Q: What surface of the target does the binder cover?

A: The target is a PAS domain-containing protein from Thalassobaculum, possibly just one domain of it. The binder, a nanobody, covers a patch of helices, strands and loops that mixes hydrophobic and charged side chains. All structures and binding effects here are computed predictions, not measurements.

Q: The target sequence is: MTCSPRARPTIASPRLQALYAYWNKQRGGRRMPSRADFDPIDIPRLLPNLILMDVEPGTGRLKVRVAGTTVVEMYGSDYTGRYLDEIEFGDRRAAVLHDYTTCLETRQPYVSEHSFWTDREITYRIERVILPLSDDGETVSHLVSGLEFDTTG

The starting nanobody is: QVQLQESGGGLVQAGGSLRLSCTYSGQIGLNYVLGWFRQAPGKERETVATIMVYNGGTQYADAVKGRFTISRDNAKDTVYLEMNSLKPEDTAVYYCASIKMANGKPVEENWGQGTQVTVSS

Here is the predicted structure of the unmutated complex.
Amino acid sequence: MTCSPRARPTIASPRLQALYAYWNKQRGGRRMPSRADFDPIDIPRLLPNLILMDVEPGTGRLKVRVAGTTVVEMYGSDYTGRYLDEIEFGDRRAAVLHDYTTCLETRQPYVSEHSFWTDREITYRIERVILPLSDDGETVSHLVSGLEFDTTG
Amino acid sequence: QVQLQESGGGLVQAGGSLRLSCTYSGQIGLNYVLGWFRQAPGKERETVATIMVYNGGTQYADAVKGRFTISRDNAKDTVYLEMNSLKPEDTAVYYCASIKMANGKPVEENWGQGTQVTVSS
Repeated sequence: MTCSPRARPTIASPRLQALYAYWNKQRGGRRMPSRADFDPIDIPRLLPNLILMDVEPGTGRLKVRVAGTTVVEMYGSDYTGRYLDEIEFGDRRAAVLHDYTTCLETRQPYVSEHSFWTDREITYRIERVILPLSDDGETVSHLVSGLEFDTTG
Repeated sequence: QVQLQESGGGLVQAGGSLRLSCTYSGQIGLNYVLGWFRQAPGKERETVATIMVYNGGTQYADAVKGRFTISRDNAKDTVYLEMNSLKPEDTAVYYCASIKMANGKPVEENWGQGTQVTVSS
């Protein structure tokens, strides 16, 4: 048995753990799987919680290509066709952009959790797993993120 | 559009139990939080317990933790508050509410008319 010791990202959501496992399986020994390796038919239960983003050549800007139905409902808006840097995330904007650009720059999975408090004392939590895809093995061509929603109190 | 109606309030002695019911109608989606809130005379309305439609996750105010339980019956479009070990401090008008959340912010709130709970010593 060959073993490559490495830190595995800490992911709380079982759904997002499954997403990471799929991404890791599809890449094999490569740094990143290709877009073609990431096949929706393999993961139908995960699709509602995913966002697929195109990395615009030349600029590196991230454009939402498709957002899953659960994401659309939980965000209250469908951001398909929008650039990530143009979406109003309020106080979380800088943190959300940092999460995605870190994944883009490192070409490694990135995991984050954002928690916030509402006026009604509802603690709301978003866990995000961001996974890079590459069609040439070097340049990130797409990002896939999975989102999980919860309340903690 | 979401309409809520509370029932089950009343007078109960300290140490007793009471079950509040809230029947709701209208469109309830994954991004809603349902909950019980209360307001004692001269005080601000405070959160008692909430349940997230998305995954059934619950939160409780510290003052009621271990004594109160929120639950939801999807088949009856009803949310419940089971109140045990009641104290005079629990005396308040209890409100059922639905709160639509979008991107972590409340964007719509719907409130019931309230039901009085009085806990006598």

With each chain numbered sequentially, how do they meet?

A: The binder's CDR1 lies against target Glu73 and Met74, and CDR2 reaches Tyr124 and the stretch from Glu148 onward. CDR3 runs from target Tyr75 to Arg120, which framework residues also touch. Each trial changes the incumbent, the best design so far, and is compared with it.

Q: What does Tyr54Arg do in CDR2?

A: It is predicted to be strongly deleterious. The binder's tyrosine hydrogen-bonds to target Arg15, Asn49 and Glu148 and rests against Thr70, Met74 and Phe149. Arginine yields no reliable model, though a positive charge near Arg15 is a plausible difficulty.

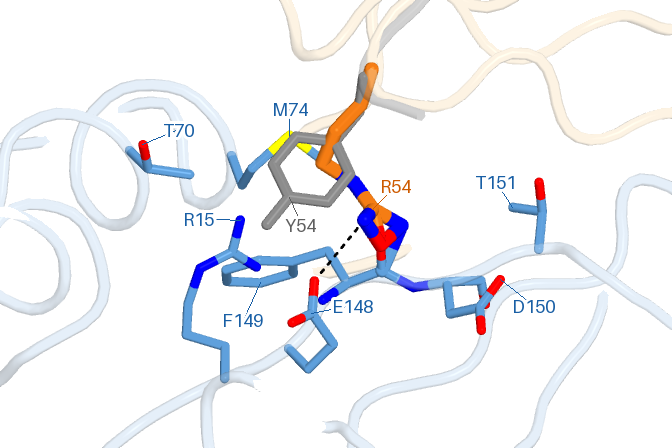
Tyr54Arg near Arg15, Met74 and Glu148, with the old side chain gray, the new one orange and target residues blue. The close-ups each come from a single predicted structure, whose polar contacts are dashed; only those that persist from model to model count as bonds in the text.

Q: And Tyr54Thr?

A: It also ranks far worse, with no dependable placement of the binder. Threonine keeps a hydroxyl but is probably too short to reach the tyrosine's partners.

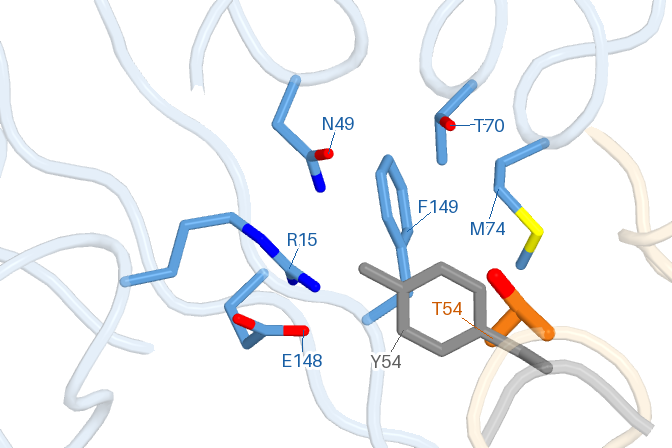
Tyr54Thr near target Arg15, Asn49 and Glu148.

Q: How does Met52Phe/Gly57Arg fare, both in CDR2?

A: The pair is predicted to improve binding and becomes the incumbent. Phe52 keeps target Tyr124 and Asp150, exchanging Phe149 and Thr151 for the hydrophobic Ile122. Where glycine only grazed Thr151, Arg57 forms a salt bridge with Asp150 and a hydrogen bond to the Thr123 backbone. Either change could account for the gain.

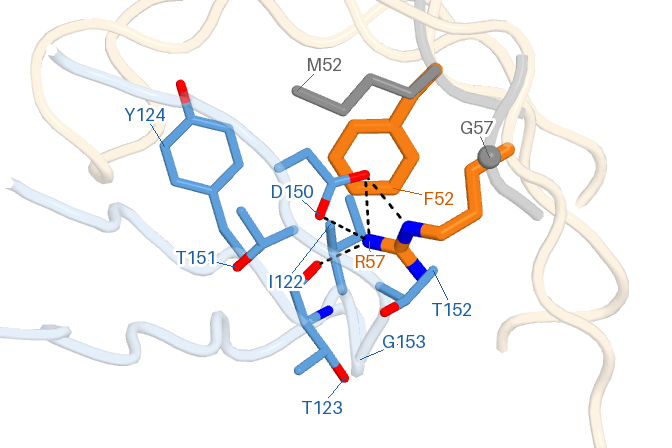
Met52Phe/Gly57Arg near target Ile122, Thr123, Tyr124 and Asp150.

Q: What about Asn31Arg in CDR1?

A: It is predicted to be neutral, so the incumbent stays. Arginine still touches target Met74 but loses asparagine's hydrogen bond to the Glu73 backbone. Binder Asn103 also lets go of Met74 and Tyr75, while new CDR2 contacts with Asp150 and Gly153 may compensate.

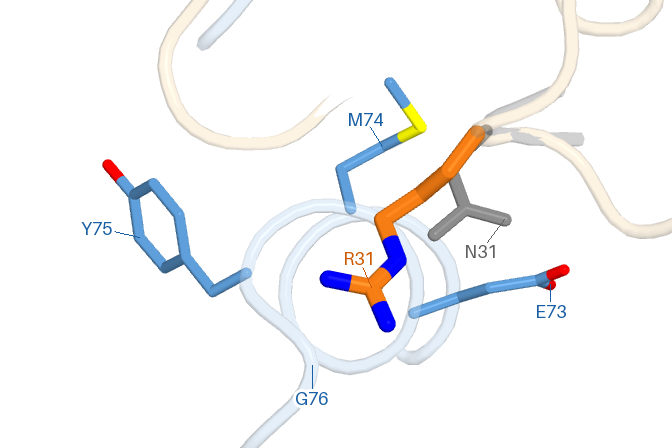
Asn31Arg near target Glu73 and Met74.

Q: What happens next door with Leu30Phe?

A: The design ranks worse. The backbone hydrogen bond to target Glu73 survives, but the ring does not nestle against that residue as leucine does, suggesting a poorer fit.

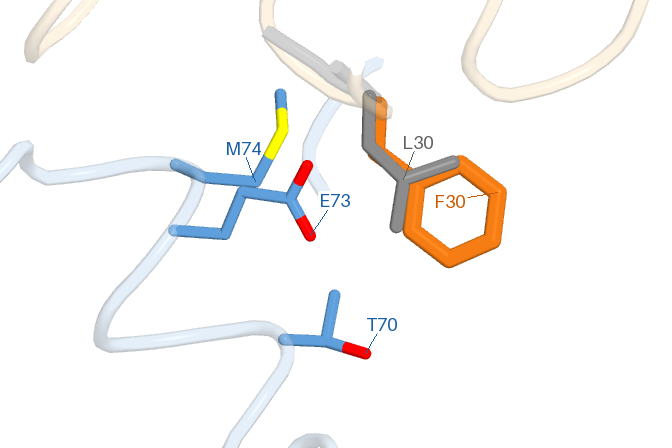
Leu30Phe near target Thr70, Glu73 and Met74.

Q: And Phe52Ile/Asn55Lys in CDR2?

A: Together they are predicted to impair binding. Isoleucine loses the ring's contact with target Ile122. Lysine trades a hydrogen bond to the Asp150 backbone for a salt bridge with Glu148, so a new charge pair does not guarantee a better design.

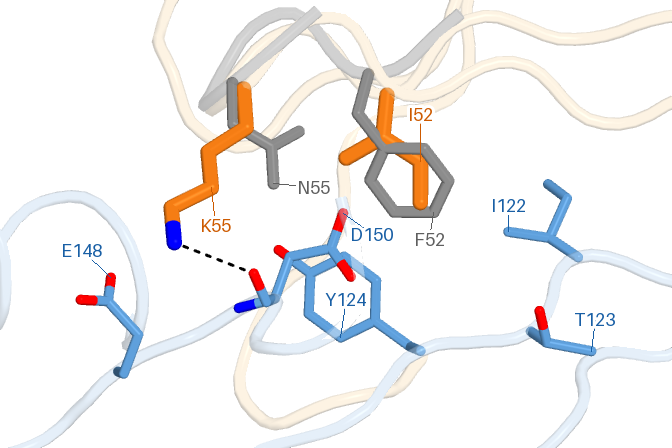
Phe52Ile/Asn55Lys near target Ile122, Glu148 and Asp150.

Q: What does Leu30Phe/Asn31Thr do?

A: It ranks far worse. Phe30 now lies against target Thr70, Glu73 and Met74, but neither position hydrogen-bonds to Glu73 any longer, and binder Trp111 parts from Arg120. The drop exceeds that for Leu30Phe alone, suggesting threonine adds a cost in this setting.

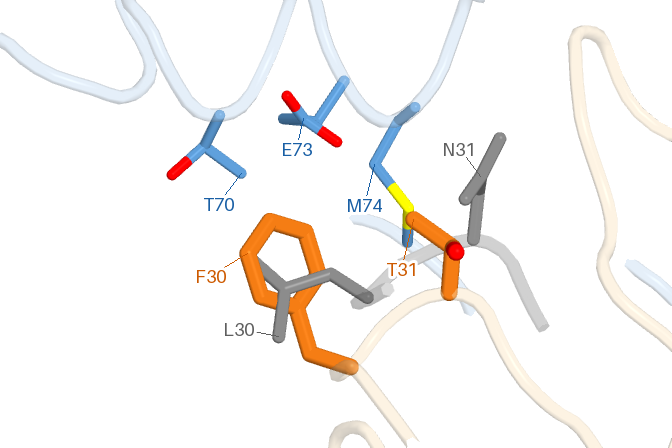
Leu30Phe/Asn31Thr near target Thr70, Glu73 and Met74.

Q: How about Asn31Leu/Phe52Met?

A: A large loss of binding is predicted. Leucine lacks asparagine's hydrogen-bonding amide, and methionine removes the ring beside target Ile122. The modelled complex is too uncertain to show which matters.

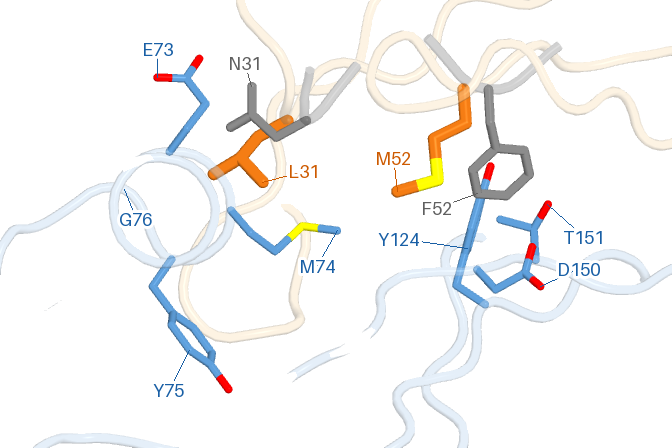
Asn31Leu/Phe52Met near target Glu73, Met74 and Tyr124.

Q: What comes of Asn55Pro/Gly104Lys, in CDR2 and CDR3?

A: This pair is predicted to be strongly deleterious, and no trustworthy arrangement emerges. Proline restricts the backbone where asparagine bonded to target Asp150. Lysine puts a long, charged chain where glycine skimmed Phe116 and Tyr124. Either could be disruptive.

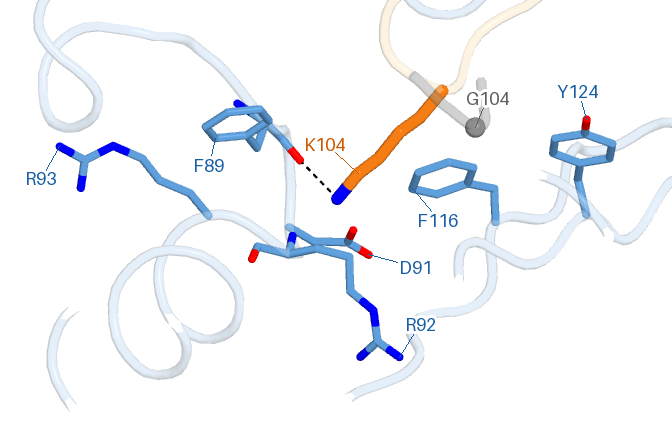
Gly104Lys near target Phe116, Tyr124 and Arg92.

Q: And Gly104Ala?

A: It is predicted to be beneficial and joins the incumbent. The added methyl group meets the rings of target Phe116 and Tyr124, probably filling a small hydrophobic gap left by glycine. Binder Gln59 also gains contact with Thr123, and Asn103 with Phe89.

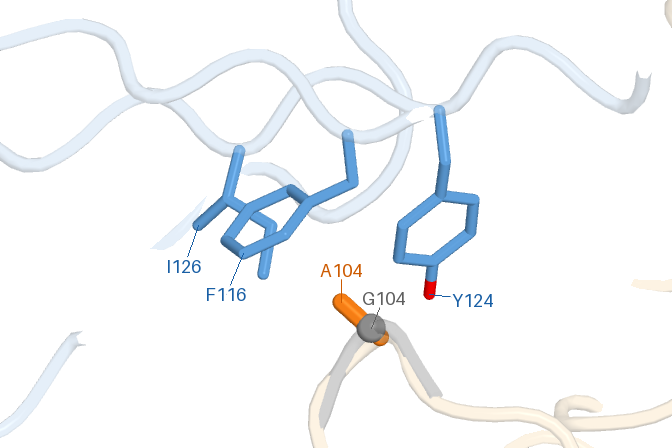
Gly104Ala near target Phe116, Tyr124 and Ile126.

Q: What does Ala102Ser/Asn103Phe do in CDR3?

A: It ranks worse. Serine adds a hydrogen bond to the target's Tyr75 backbone, and phenylalanine spreads across Tyr75, Tyr79, Ile87, Glu88 and Phe89. However, the backbone hydrogen bond from position 103 to Met74 disappears, so the broader contact may come at the expense of the loop's seating.

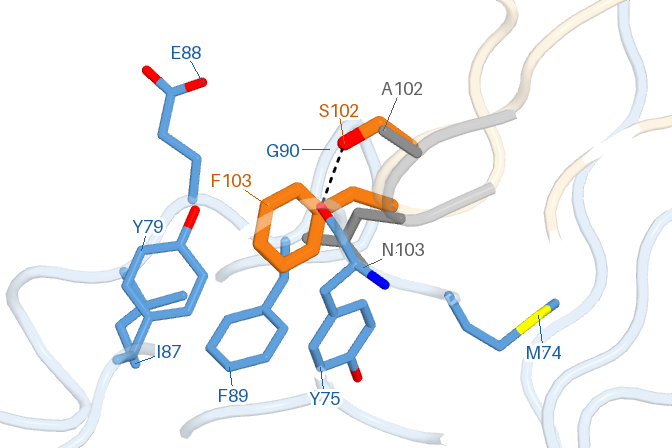
Ala102Ser/Asn103Phe near target Met74, Tyr75, Tyr79 and Phe89.

Q: And Asn31Lys/Ala102Thr?

A: These are predicted to impair binding greatly. Lysine only brushes target Glu73 and Met74, losing asparagine's hydrogen bond, while threonine sits as loosely as alanine. Binder Asn103 also leaves Phe89. Since Asn31Arg loses the same bond without penalty, that loss alone seems an incomplete explanation.

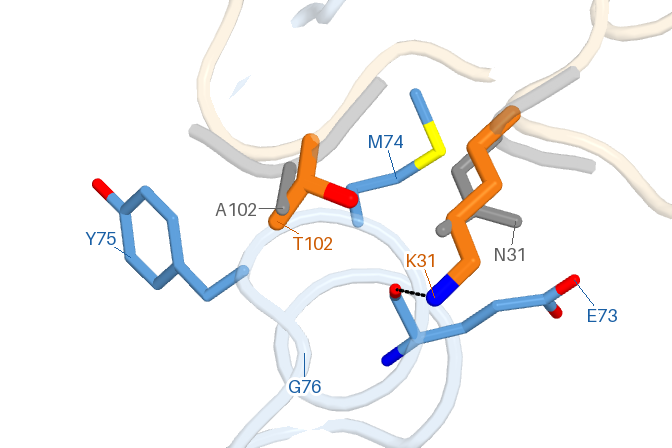
Asn31Lys/Ala102Thr near target Glu73, Met74 and Tyr75.

Q: How does Gly29Tyr/Tyr54His fare, in CDR1 and CDR2?

A: It ranks far worse. Tyr29 leans on target Glu73, which glycine scarcely reached. Histidine stays against Met74 and Phe149 and bonds to the Phe149 backbone, but gives up Arg15, Asn49 and Glu148. Binder Asn103 also loses its bond to Met74. The earlier trials at 54 make histidine a suspect, though it is not isolated here.

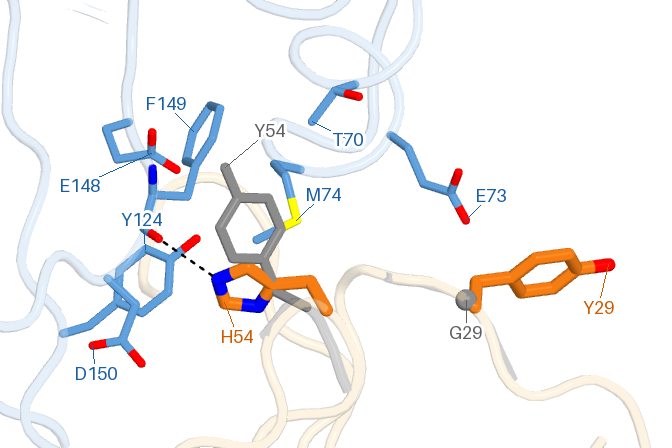
Gly29Tyr/Tyr54His near target Glu73, Glu148 and Phe149.

Q: What about Tyr54Phe?

A: It is predicted to be strongly deleterious. The ring keeps its place against target Met74 and Phe149, but the hydrogen bonds to Arg15, Asn49 and Glu148 vanish. Only the hydroxyl has been removed, so holding it among those polar groups appears crucial, which fits every replacement tried here.

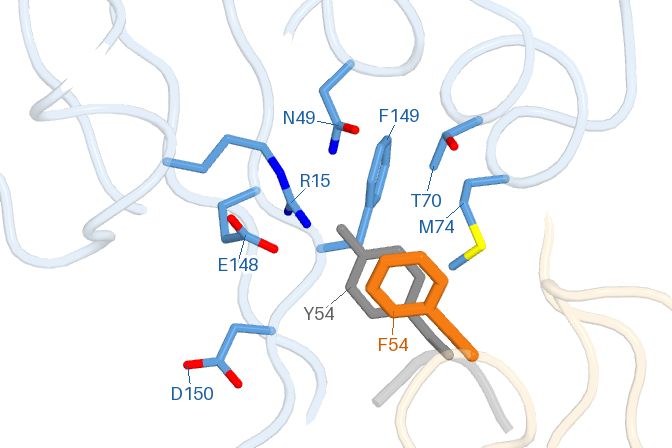
Tyr54Phe near target Arg15, Asn49, Glu148 and Phe149.

Q: And Phe52Val/Asn103Asp?

A: The combination ranks worse. Valine loses target Ile122 and Tyr124, although binder Thr50 now touches Ile122. Aspartate keeps the backbone bond to Met74, drops Phe89 and forms a salt bridge with Arg92. Lost hydrophobic contact may outweigh that charge pair, but the two effects cannot be separated.

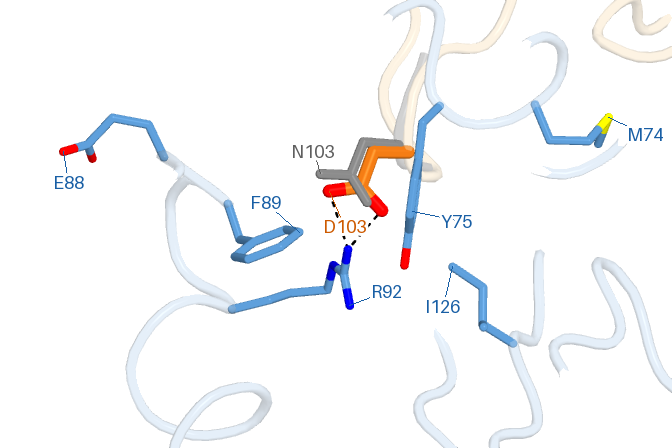
Asn103Asp near target Met74, Tyr75 and Arg92.

Q: What does Ala102Tyr do?

A: Binding is predicted to improve, and this becomes the incumbent. Alanine makes only glancing contact, whereas tyrosine settles against target Tyr75 and Gly76, probably covering surface that smaller side chains miss. Binder Asn103 loses Phe89, while Tyr54 and Asn55 gain hydrogen bonds to the Phe149 backbone and Asp150, respectively.

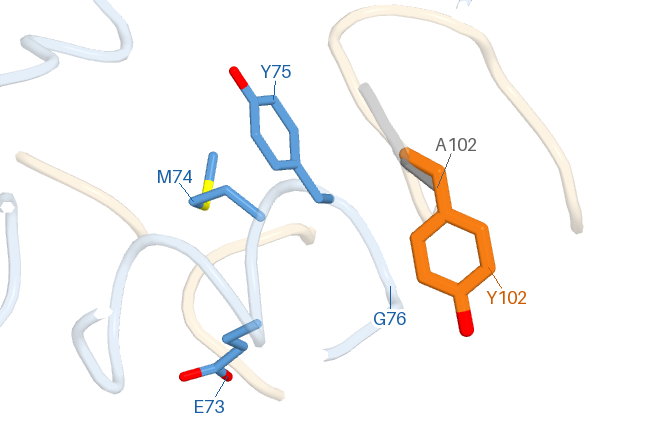
Ala102Tyr near target Met74, Tyr75 and Gly76.

Q: And Asn103Trp?

A: It ranks far worse. Tryptophan keeps the backbone bond to target Met74 and touches Tyr75 and Phe89, but loses asparagine's hydrogen bond to Arg92. Binder Tyr54, Arg57 and Met101 also lose contacts, suggesting that the bulky ring shifts the wider interface.

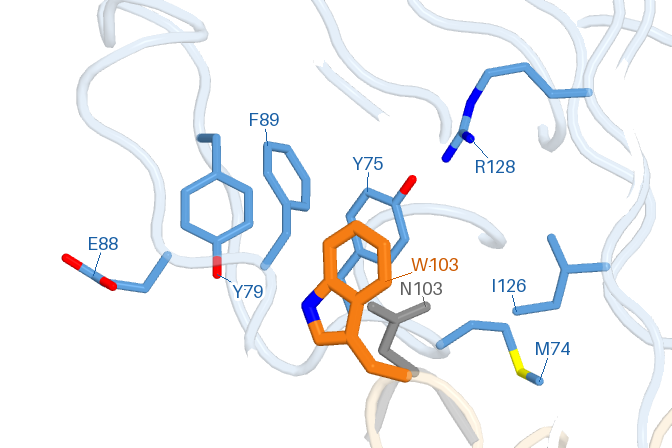
Asn103Trp near target Met74, Tyr75 and Phe89.

Q: Which design is best overall?

A: The one carrying Met52Phe/Gly57Arg/Ala102Tyr/Gly104Ala. It ranks far better than the start, and its interface is predicted with confidence.

Its sequence is: QVQLQESGGGLVQAGGSLRLSCTYSGQIGLNYVLGWFRQAPGKERETVATIFVYNGRTQYADAVKGRFTISRDNAKDTVYLEMNSLKPEDTAVYYCASIKMYNAKPVEENWGQGTQVTVSS

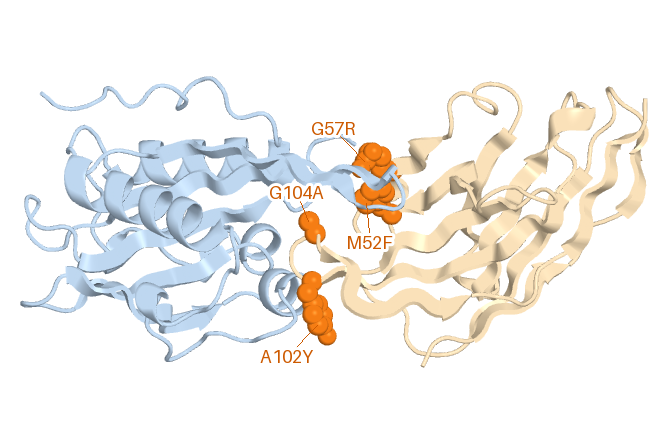
The final complex, with the target pale blue, the binder pale orange and side chains that differ from the start as orange spheres.

Q: What does this target want from a binder?

A: The predictions most clearly favor tyrosine at binder position 54, with its ring against target Met74 and Phe149 and its hydroxyl among Arg15, Asn49 and Glu148. They favor Phe52 and Arg57 as a pair, an aromatic ring beside target Ile122 and Tyr124 and a positive charge beside Asp150.

In CDR3, they favor tyrosine at 102 over target Tyr75 and Gly76, and a small hydrophobic alanine at 104 against Phe116 and Tyr124. Between these, the compact, polar Asn103 bonds to Met74 and Arg92. Leu30 and Asn31 suit the helix at target Glu73, although arginine is tolerated at 31. Binder Phe37, Thr47, Ile99, Glu109 and Trp111 surround target Arg120, but no trial changes them.

The predictions argue against replacing Tyr54 or putting large rings at 30 or 103. Giving up Phe52 or Asn55 also looks unfavorable, though that evidence comes only from paired changes. The favored designs add contact at loosely filled positions while keeping the hydrogen bonds around Tyr54 and the helix.